# Side-chain swaps in a nanobody against threonylcarbamoyl-AMP synthase

Target, bacterial threonylcarbamoyl-AMP synthase: MSKAVVFQLDSDRPNLKRLQRVVDELNNGSVIVYPTDTLYGFGCDIAAHKAVDRIVSIKGFSEKHFMSFVCADLGQAAQYVNLDNHAFSILRRILPGPYTIILEANRAVPKVLLNKRKTIGIRIPDSPVARTLVETLGRPILSSSVSTPDGRNLVDPEEIYKLFGAQVDMILDQGIIAGESSTVLAYENQEWTVIREGKGPIDFL

Starting nanobody, numbered sequentially: QLQLVESGGGLVQAGGSMRLSCAASRNIEKTVMGWHRQAPGKQRELVAKIFKDMTWYADSVKGRFTISRDNTKNTVYLQMNSLKVEDTAVYYCAAFEGKIWYDYWGQGTQVTVSS

The predicted pose of the binder on its target:
């Protein structure tokens, strides 16, 4: 049984040369664990169908099984979701940031990734590592938080390796992170709904 | 809506074998299927899951239990071998539909392992 490669990261600055190796893994259909501005996440190229299936298998029956597209900016996100002017004006003020935004998906999103409401979650994290990976890859990363099946967030890469090292290909180790979940907002019928209040403030609503 | 109906439970002596079945009301090819169990006074726990050709087992049953499926019958099975008294529980079939991020549950079937 293959075990994940542990890839140590510089906590201060992204190293583009080293991160290119991670992008090569994503292009080859690898499943990774990587740090964000909120939690460690499982991640894969949205175009890598087998990798997407692996993440779905890992997250099945977990209490925290929500998945999102991690995008570089709202321009990239708009290729996959419908944004009206009202949504855009609010999102450009709070993103990048610790928010997951549930929006109506457009036809570019594979049907296998759509819920019954035809929506998908979008993240634009305030994370140089995550943004560099997505920018260099040129496509969104399908992502879901790393947690135990009962929903406890995992903040320590050593524990992540112990529990998930046989199920993923690479773990980007940026040390122990503080680990507060993103704020989840849904936008539907021109109305905002707070699904979960997390790290991102909601005073602007 | 997805409906799940379990069958195959009952009384078995320790060391014996039993096969549980779960009939689904529609196609399960793209659904994560799983078996959970709940012993008296304990929390429900995931025992095994299957998605396509990928399987996972709890450590307590690894090597003794096998999950499988027949997509033509929309049915999932749990083959339980070398049963122990501590395997006594109500066994629930469950389905996680990734598209809607939702769990569906059957009504459960009792498995009792006697010494």
């Amino acid at each position: 049984m293959s075990k994940a490669v542990v890839f140590q990261l510089d906590s201060d600055r992204p190293n583009l040369k080293r991160l290119q190796r991670v992008v090569d893994e994503l292009n080859n259909g690898s499943v990774i664990v990587y740090p964000t501005d909120t939690l460690y996440g499982f991640g894969c190229d949205i175009a890598a169908h087998k990798a997407v299936d692996r993440i779905v298998s890992i997250k099945g029956f977990s209490e925290k099984h929500f998945m999102s597209f991690v995008c570089a900016d709202l321009g990239q996100a708009a290729q996959y979701v419908n944004l009206d002017n009202h949504a855009f004006s609010i999102l450009r003020r709070i993103l990048p940031g610790p928010y997951t935004i549930i929006l109506e998906a457009n036809r570019a999103v594979p049907k296998v990734l759509l819920n019954k409401r035809k929506t998908i979650g979008i993240r634009i994290p305030d994370s140089p590592v995550a943004r560099t990976l997505v920018e260099t890859l040129g496509r969104p990363i399908l992502s879901s938080s790393v947690s135990t099946p009962d929903g406890r967030n995992l903040v320590d890469p050593e524990e992540i390796y112990k529990l998930f090292g046989a199920q993923v290909d690479m773990i980007l180790d940026q040390g122990i992170i503080a680990g507060e979940s993103s704020t989840v907002l849904a936008y539907e019928n021109q109305e905002w709904t707070v699904i979960r209040e997390g790290k991102g403030p909601i005073d602007f609503l | 809506q997805l409906q799940l109906v379990e069958s195959g439970g009952g009384l078995v002596q320790a060391g014996g074998s039993m096969r549980l079945s779960c009939a689904a009301s529609r196609n399960i090819e793209k659904t994560v299927m799983g078996w959970h169990r709940q012993a008296p006074g304990k929390q429900r726990e995931l025992v095994a899951k299957i998605f396509k050709d990928m399987t996972w087992y709890a450590d307590s049953v690894k090597g003794r239990f096998t999950i499988s499926r027949d997509n033509t019958k929309n049915t999932v099975y749990l083959q339980m071998n070398s049963l122990k008294v501590e395997d006594t529980a109500v066994y629930y079939c469950a389905a996680f539909e990734g598209k809607i991020w939702y769990d569906y549950w059957g009504q459960g079937t009792q498995v009792t392992v006697s010494s």

All structures and outcomes here come from computational prediction, and none from an assay.

## CDR2 against the target helix

Swapping binder Phe51 to Ile gives a mutant that scores below the starting design, which remains the parent. This CDR2 phenylalanine lies against Asp53, Val56 and Ser57 on a target helix, and with isoleucine the nanobody has no reliable placement. A branched aliphatic group may cover that surface less well than a flat ring.

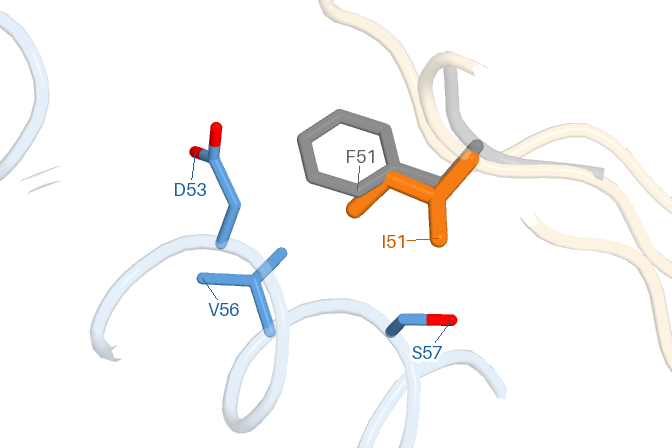
Phe51 to Ile beside target Asp53, Val56 and Ser57, with the old side chain gray, the new one orange and target residues blue. These views use one predicted model apiece and draw its polar contacts as dashes; the text follows the consensus of the predictions, so the two can differ.

Changing Phe51 to Gln also underperforms in silico. Glutamine could in principle hydrogen-bond to target Asp53 or Ser57, but no dependable pose emerges, suggesting that polarity does not compensate for the missing ring.

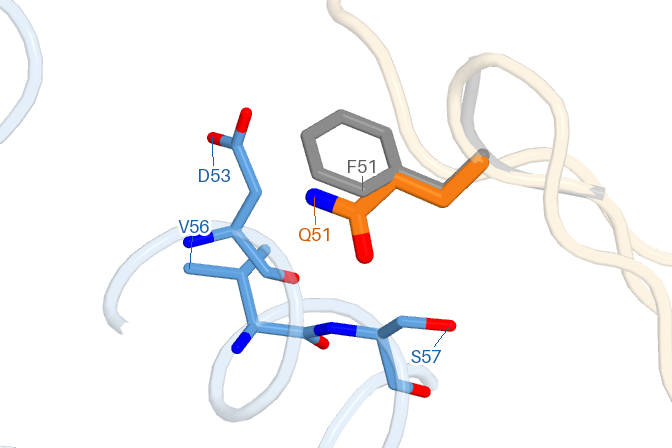
Phe51 to Gln on the parent's pose, with target Asp53, Val56 and Ser57.

## CDR3 and its base

In CDR3, Lys99 to Phe is predicted to stabilize the complex, and this mutant becomes the parent. The lysine rests against target Val112 and Leu114 and shares a backbone hydrogen bond with Asn115. Phenylalanine instead meets target Met67, Leu113 and Ile120. Burying a ring among these nonpolar side chains plausibly outweighs the contacts given up.

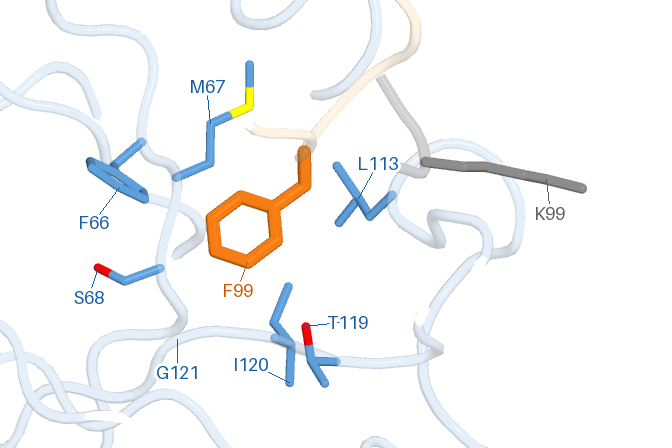
Lys99 to Phe among target residues including Met67, Leu113 and Ile120.

The Ala95 to Gln mutant scores far below the new parent. Alanine, at the base of CDR3, only grazes target Phe61, yet the mutant cannot be placed with confidence. So slight a contact does not explain the loss, which may arise within the nanobody.

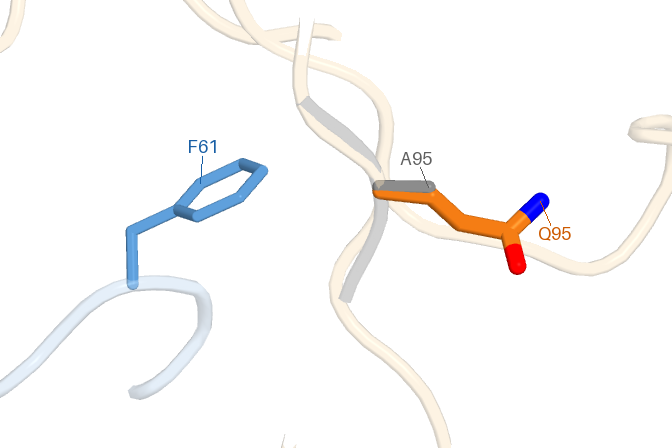
Ala95 to Gln on the parent's pose, near target Phe61.

Swapping Trp101 to Pro leaves the prediction about level and is not carried forward. In the parent, this CDR3 tryptophan touches target Phe66 and Ile102, whereas proline touches target His65. The large indole ring thus seems dispensable.

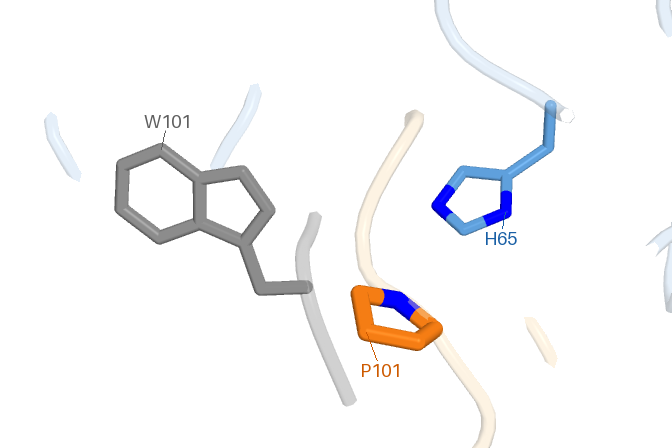
Trp101 to Pro beside target His65.

## CDR2 and CDR1 around target Asp53 and Phe61

Lys52 to Arg, in CDR2, is predicted to destabilize the complex greatly. Lysine lies against target Asp53 and forms a salt bridge with it, while the arginine mutant lacks a trustworthy pose. Both are positive, so the shape or reach of the charged group probably matters.

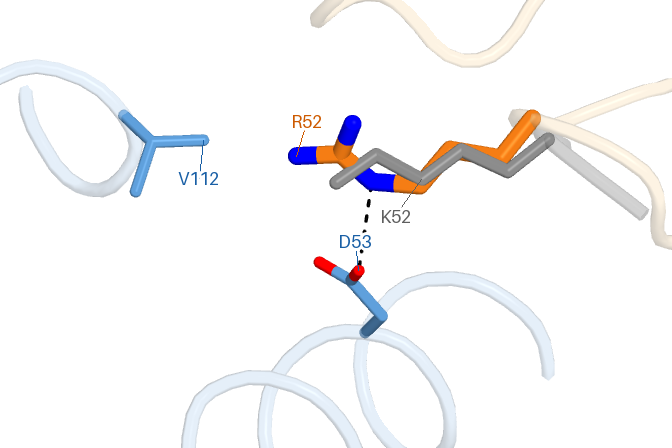
Lys52 to Arg with target Asp53 and Val112.

The CDR1 swap Met33 to Phe underperforms by a wide margin in silico. Methionine has only a glancing contact with target Phe61, and the mutant's placement is uncertain. This position usually faces the nanobody core, where a rigid ring might disturb neighbors that meet the target.

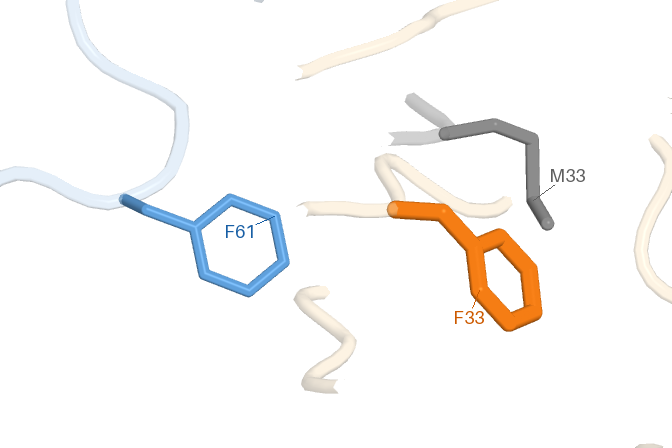
Met33 to Phe near target Phe61.

Met33 to Leu also scores below the parent, though less severely. Leucine brushes target Phe61 just as methionine does, so the contacts leave the difference unexplained. The flexible, unbranched methionine may fit its surroundings better than either replacement.

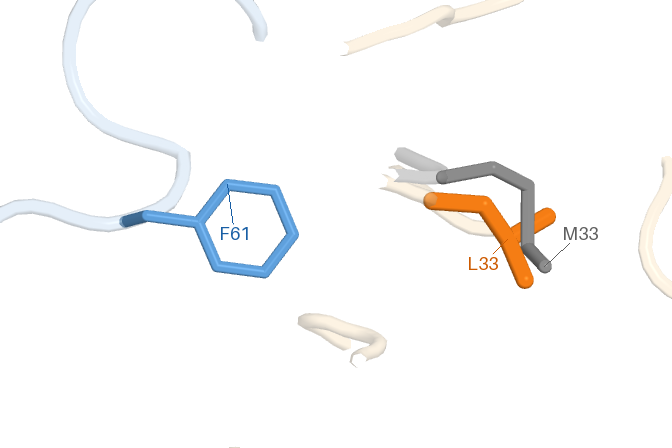
Met33 to Leu near target Phe61.

Back in CDR2, Phe51 to Lys scores far below the parent. No convincing arrangement replaces the ring's contacts with target Asp53, Val56 and Ser57. Although Asp53 offers an opposite charge, binder Lys52 already pairs with it, and a second lysine may add little while sacrificing aromatic surface.

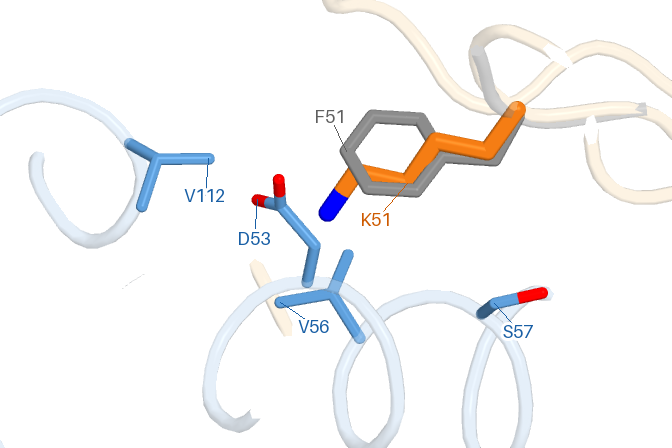
Phe51 to Lys on the parent's pose, with target Asp53, Val56, Ser57 and Val112.

For Lys49 to Asn, a large destabilization is predicted. This CDR2 lysine hydrogen-bonds to the backbone of target Ser57, Ile58 and Gly60 and leans on Phe61. An ammonium group suits the carbonyls left exposed where a helix ends. Asparagine, shorter and neutral, probably cannot serve them, and it yields no reliable pose.

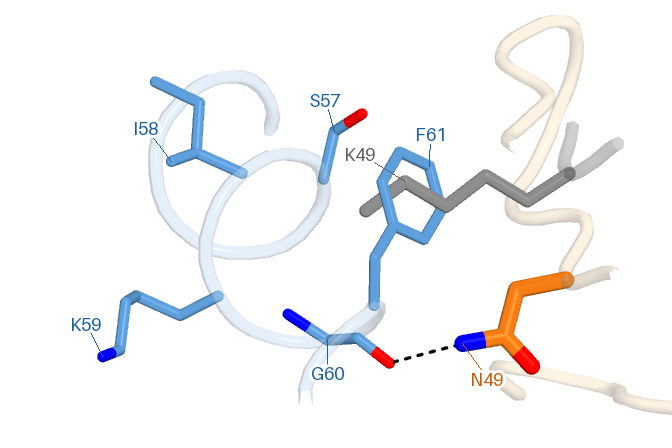
Lys49 to Asn beside the target stretch from Ser57 to Phe61.

## CDR2 and the base of CDR3

A mutant combining Lys49 to Glu, Phe51 to Tyr, Ala95 to Trp and Gly98 to Trp heavily underperforms in silico. Its position on the target is unresolved. Glutamate would face the backbone carbonyls with a negative charge, and tyrosine adds a hydroxyl to the ring on the helix. The tryptophans add bulk at CDR3 sites with little or no steady target contact. Charge reversal is a plausible cause, but no single swap can be blamed.

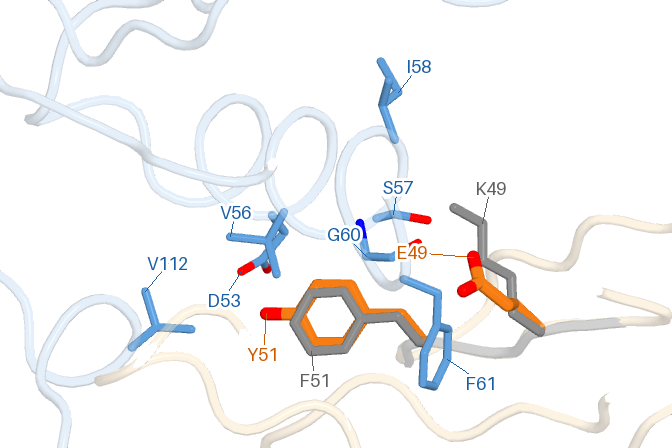
Lys49 to Glu and Phe51 to Tyr on the parent's pose, with target residues including Asp53, Ser57, Gly60 and Phe61.

Ala95 to Thr scores far below the parent. Alanine's marginal contact with target Phe61 gives way to an uncertain pose. Threonine is only modestly larger, so the base of the loop may be sensitive to small changes in shape or polarity.

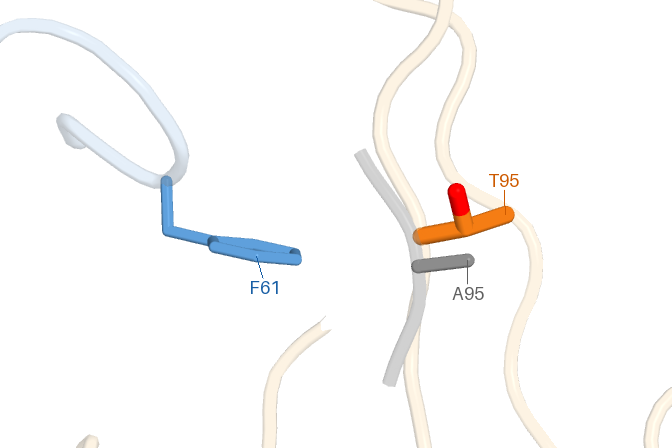
Ala95 to Thr near target Phe61.

With Ala95 to Tyr, the mutant again underperforms in silico, but by less than with glutamine or threonine. Tyrosine still just skims target Phe61, and binder Trp101 gains a contact with target Asn115. Alanine appears preferred, although size alone cannot explain why the largest of these three replacements costs least.

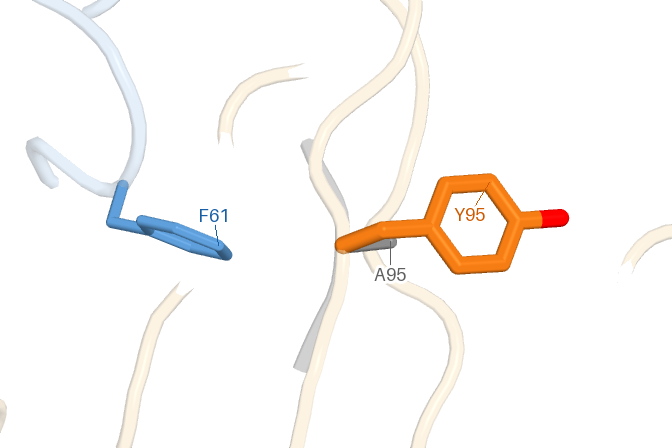
Ala95 to Tyr near target Phe61.

## CDR3 along the target loops

Changing Trp101 to Thr outperforms the parent in silico, and the swap is kept alongside Phe99. The indole's contacts with target Phe66 and Ile102 disappear, and threonine makes no lasting contact of its own. The contacts therefore do not explain the gain. A small polar residue may let the loop settle in a way that bulky tryptophan and constrained proline do not.

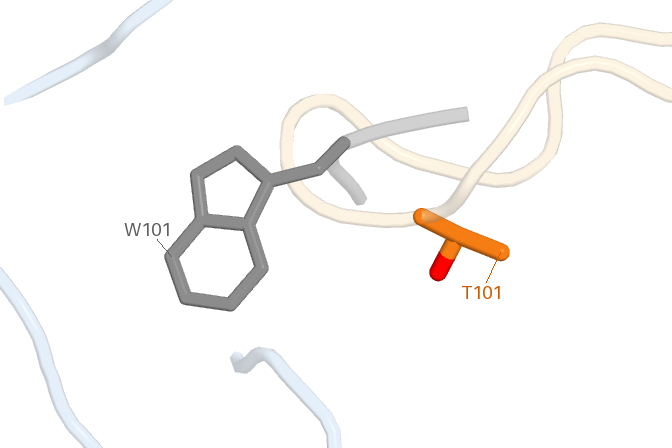
Trp101 to Thr, with no target residue near enough to draw.

Four CDR3 swaps made together, Phe96 to Leu, Gly98 to Ala, Ile100 to Glu and Tyr102 to Glu, score far above the parent, and all are carried forward. Leu96 retains phenylalanine's contacts with target Gly60, Phe61 and His65. Ala98 reaches target Val56, where glycine has no consistent partner. Binder position 102 has no steady target contact before or after.

Whereas Ile100 touches only target Asn115, Glu100 lies against both Asn115 and Lys116. It also hydrogen-bonds to the backbone of Lys116 and, through its own backbone, to target His65. Elsewhere, binder Glu97 gains a salt bridge with target Lys116, and binder Phe99 reaches target Val52. Against these gains, binder Asp103 loses contact with target Phe61, and binder Arg26 comes near the like charge of Lys116. A more acidic loop plausibly suits this lysine, but the credit belongs to the four swaps as a set.

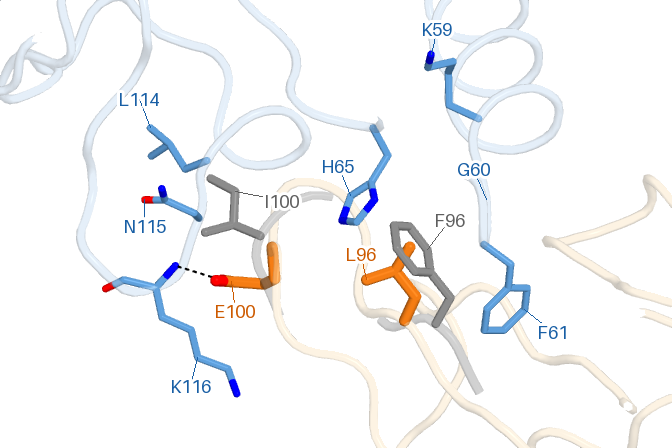
Phe96 to Leu and Ile100 to Glu, with target residues including Gly60, Phe61, His65, Asn115 and Lys116.

## Position 51 on the target helix

On this parent, Phe51 to Tyr scores about the same and is not retained. Tyrosine preserves the contacts with target Asp53, Val56 and Ser57 and adds a hydrogen bond to Asp53. The ring appears to be what counts, while the new bond may only repay the cost of removing water from the hydroxyl.

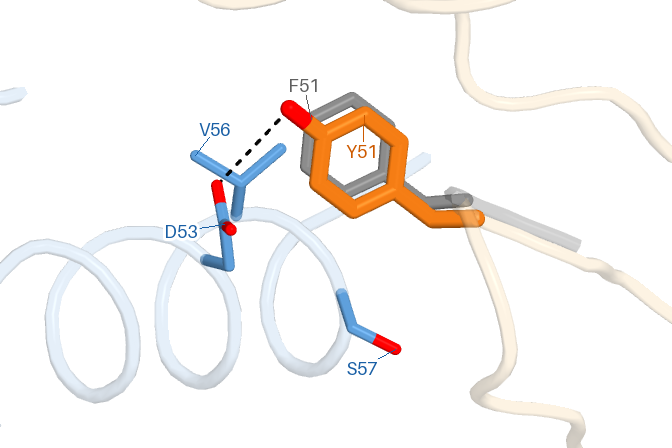
Phe51 to Tyr with target Asp53, Val56 and Ser57.

## The interface as a whole

The best design carries Leu96, Ala98, Phe99, Glu100, Thr101 and Glu102, all in CDR3. It scores far above the starting nanobody, and its interface is predicted with confidence.

Its sequence is: QLQLVESGGGLVQAGGSMRLSCAASRNIEKTVMGWHRQAPGKQRELVAKIFKDMTWYADSVKGRFTISRDNTKNTVYLQMNSLKVEDTAVYYCAALEAFETEDYWGQGTQVTVSS

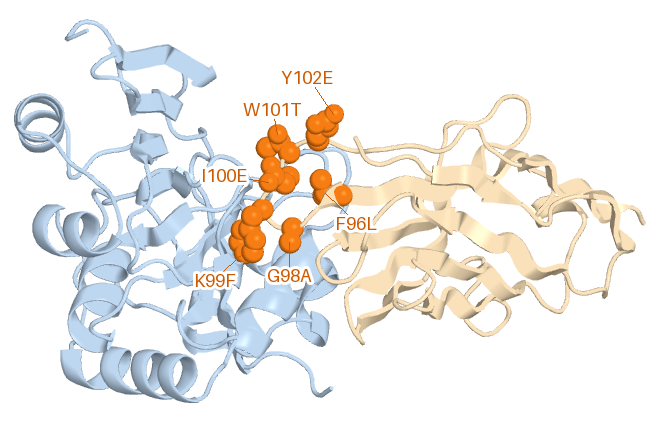
The whole final complex, with the target pale blue, the binder pale orange and side chains that differ from the start as orange spheres.

The predictions favor a binder that surrounds target Phe61 and grips the helix just before it. Binder Val32, His36, Leu46, Ala94 and Leu96 give that ring a largely nonpolar setting. Along the helix, the favored residues are a lysine at 49 for the backbone carbonyls, an aromatic ring at 51, and a lysine at 52 for target Asp53. Binder Met54, never varied, adds further packing.

In CDR3, the predictions favor phenylalanine at 99, which ends up among target Val52, Val56, Met67, Leu113 and Leu142, and threonine over tryptophan at 101. Acidic residues at 97 and 100 face target Lys116, although their separate contributions are untested.

The swaps predicted to weaken binding are nonaromatic residues at 51, asparagine at 49, arginine at 52, and every tested replacement of binder Met33 or Ala95. Those last two hardly meet the target, yet the predictions favor leaving them unchanged.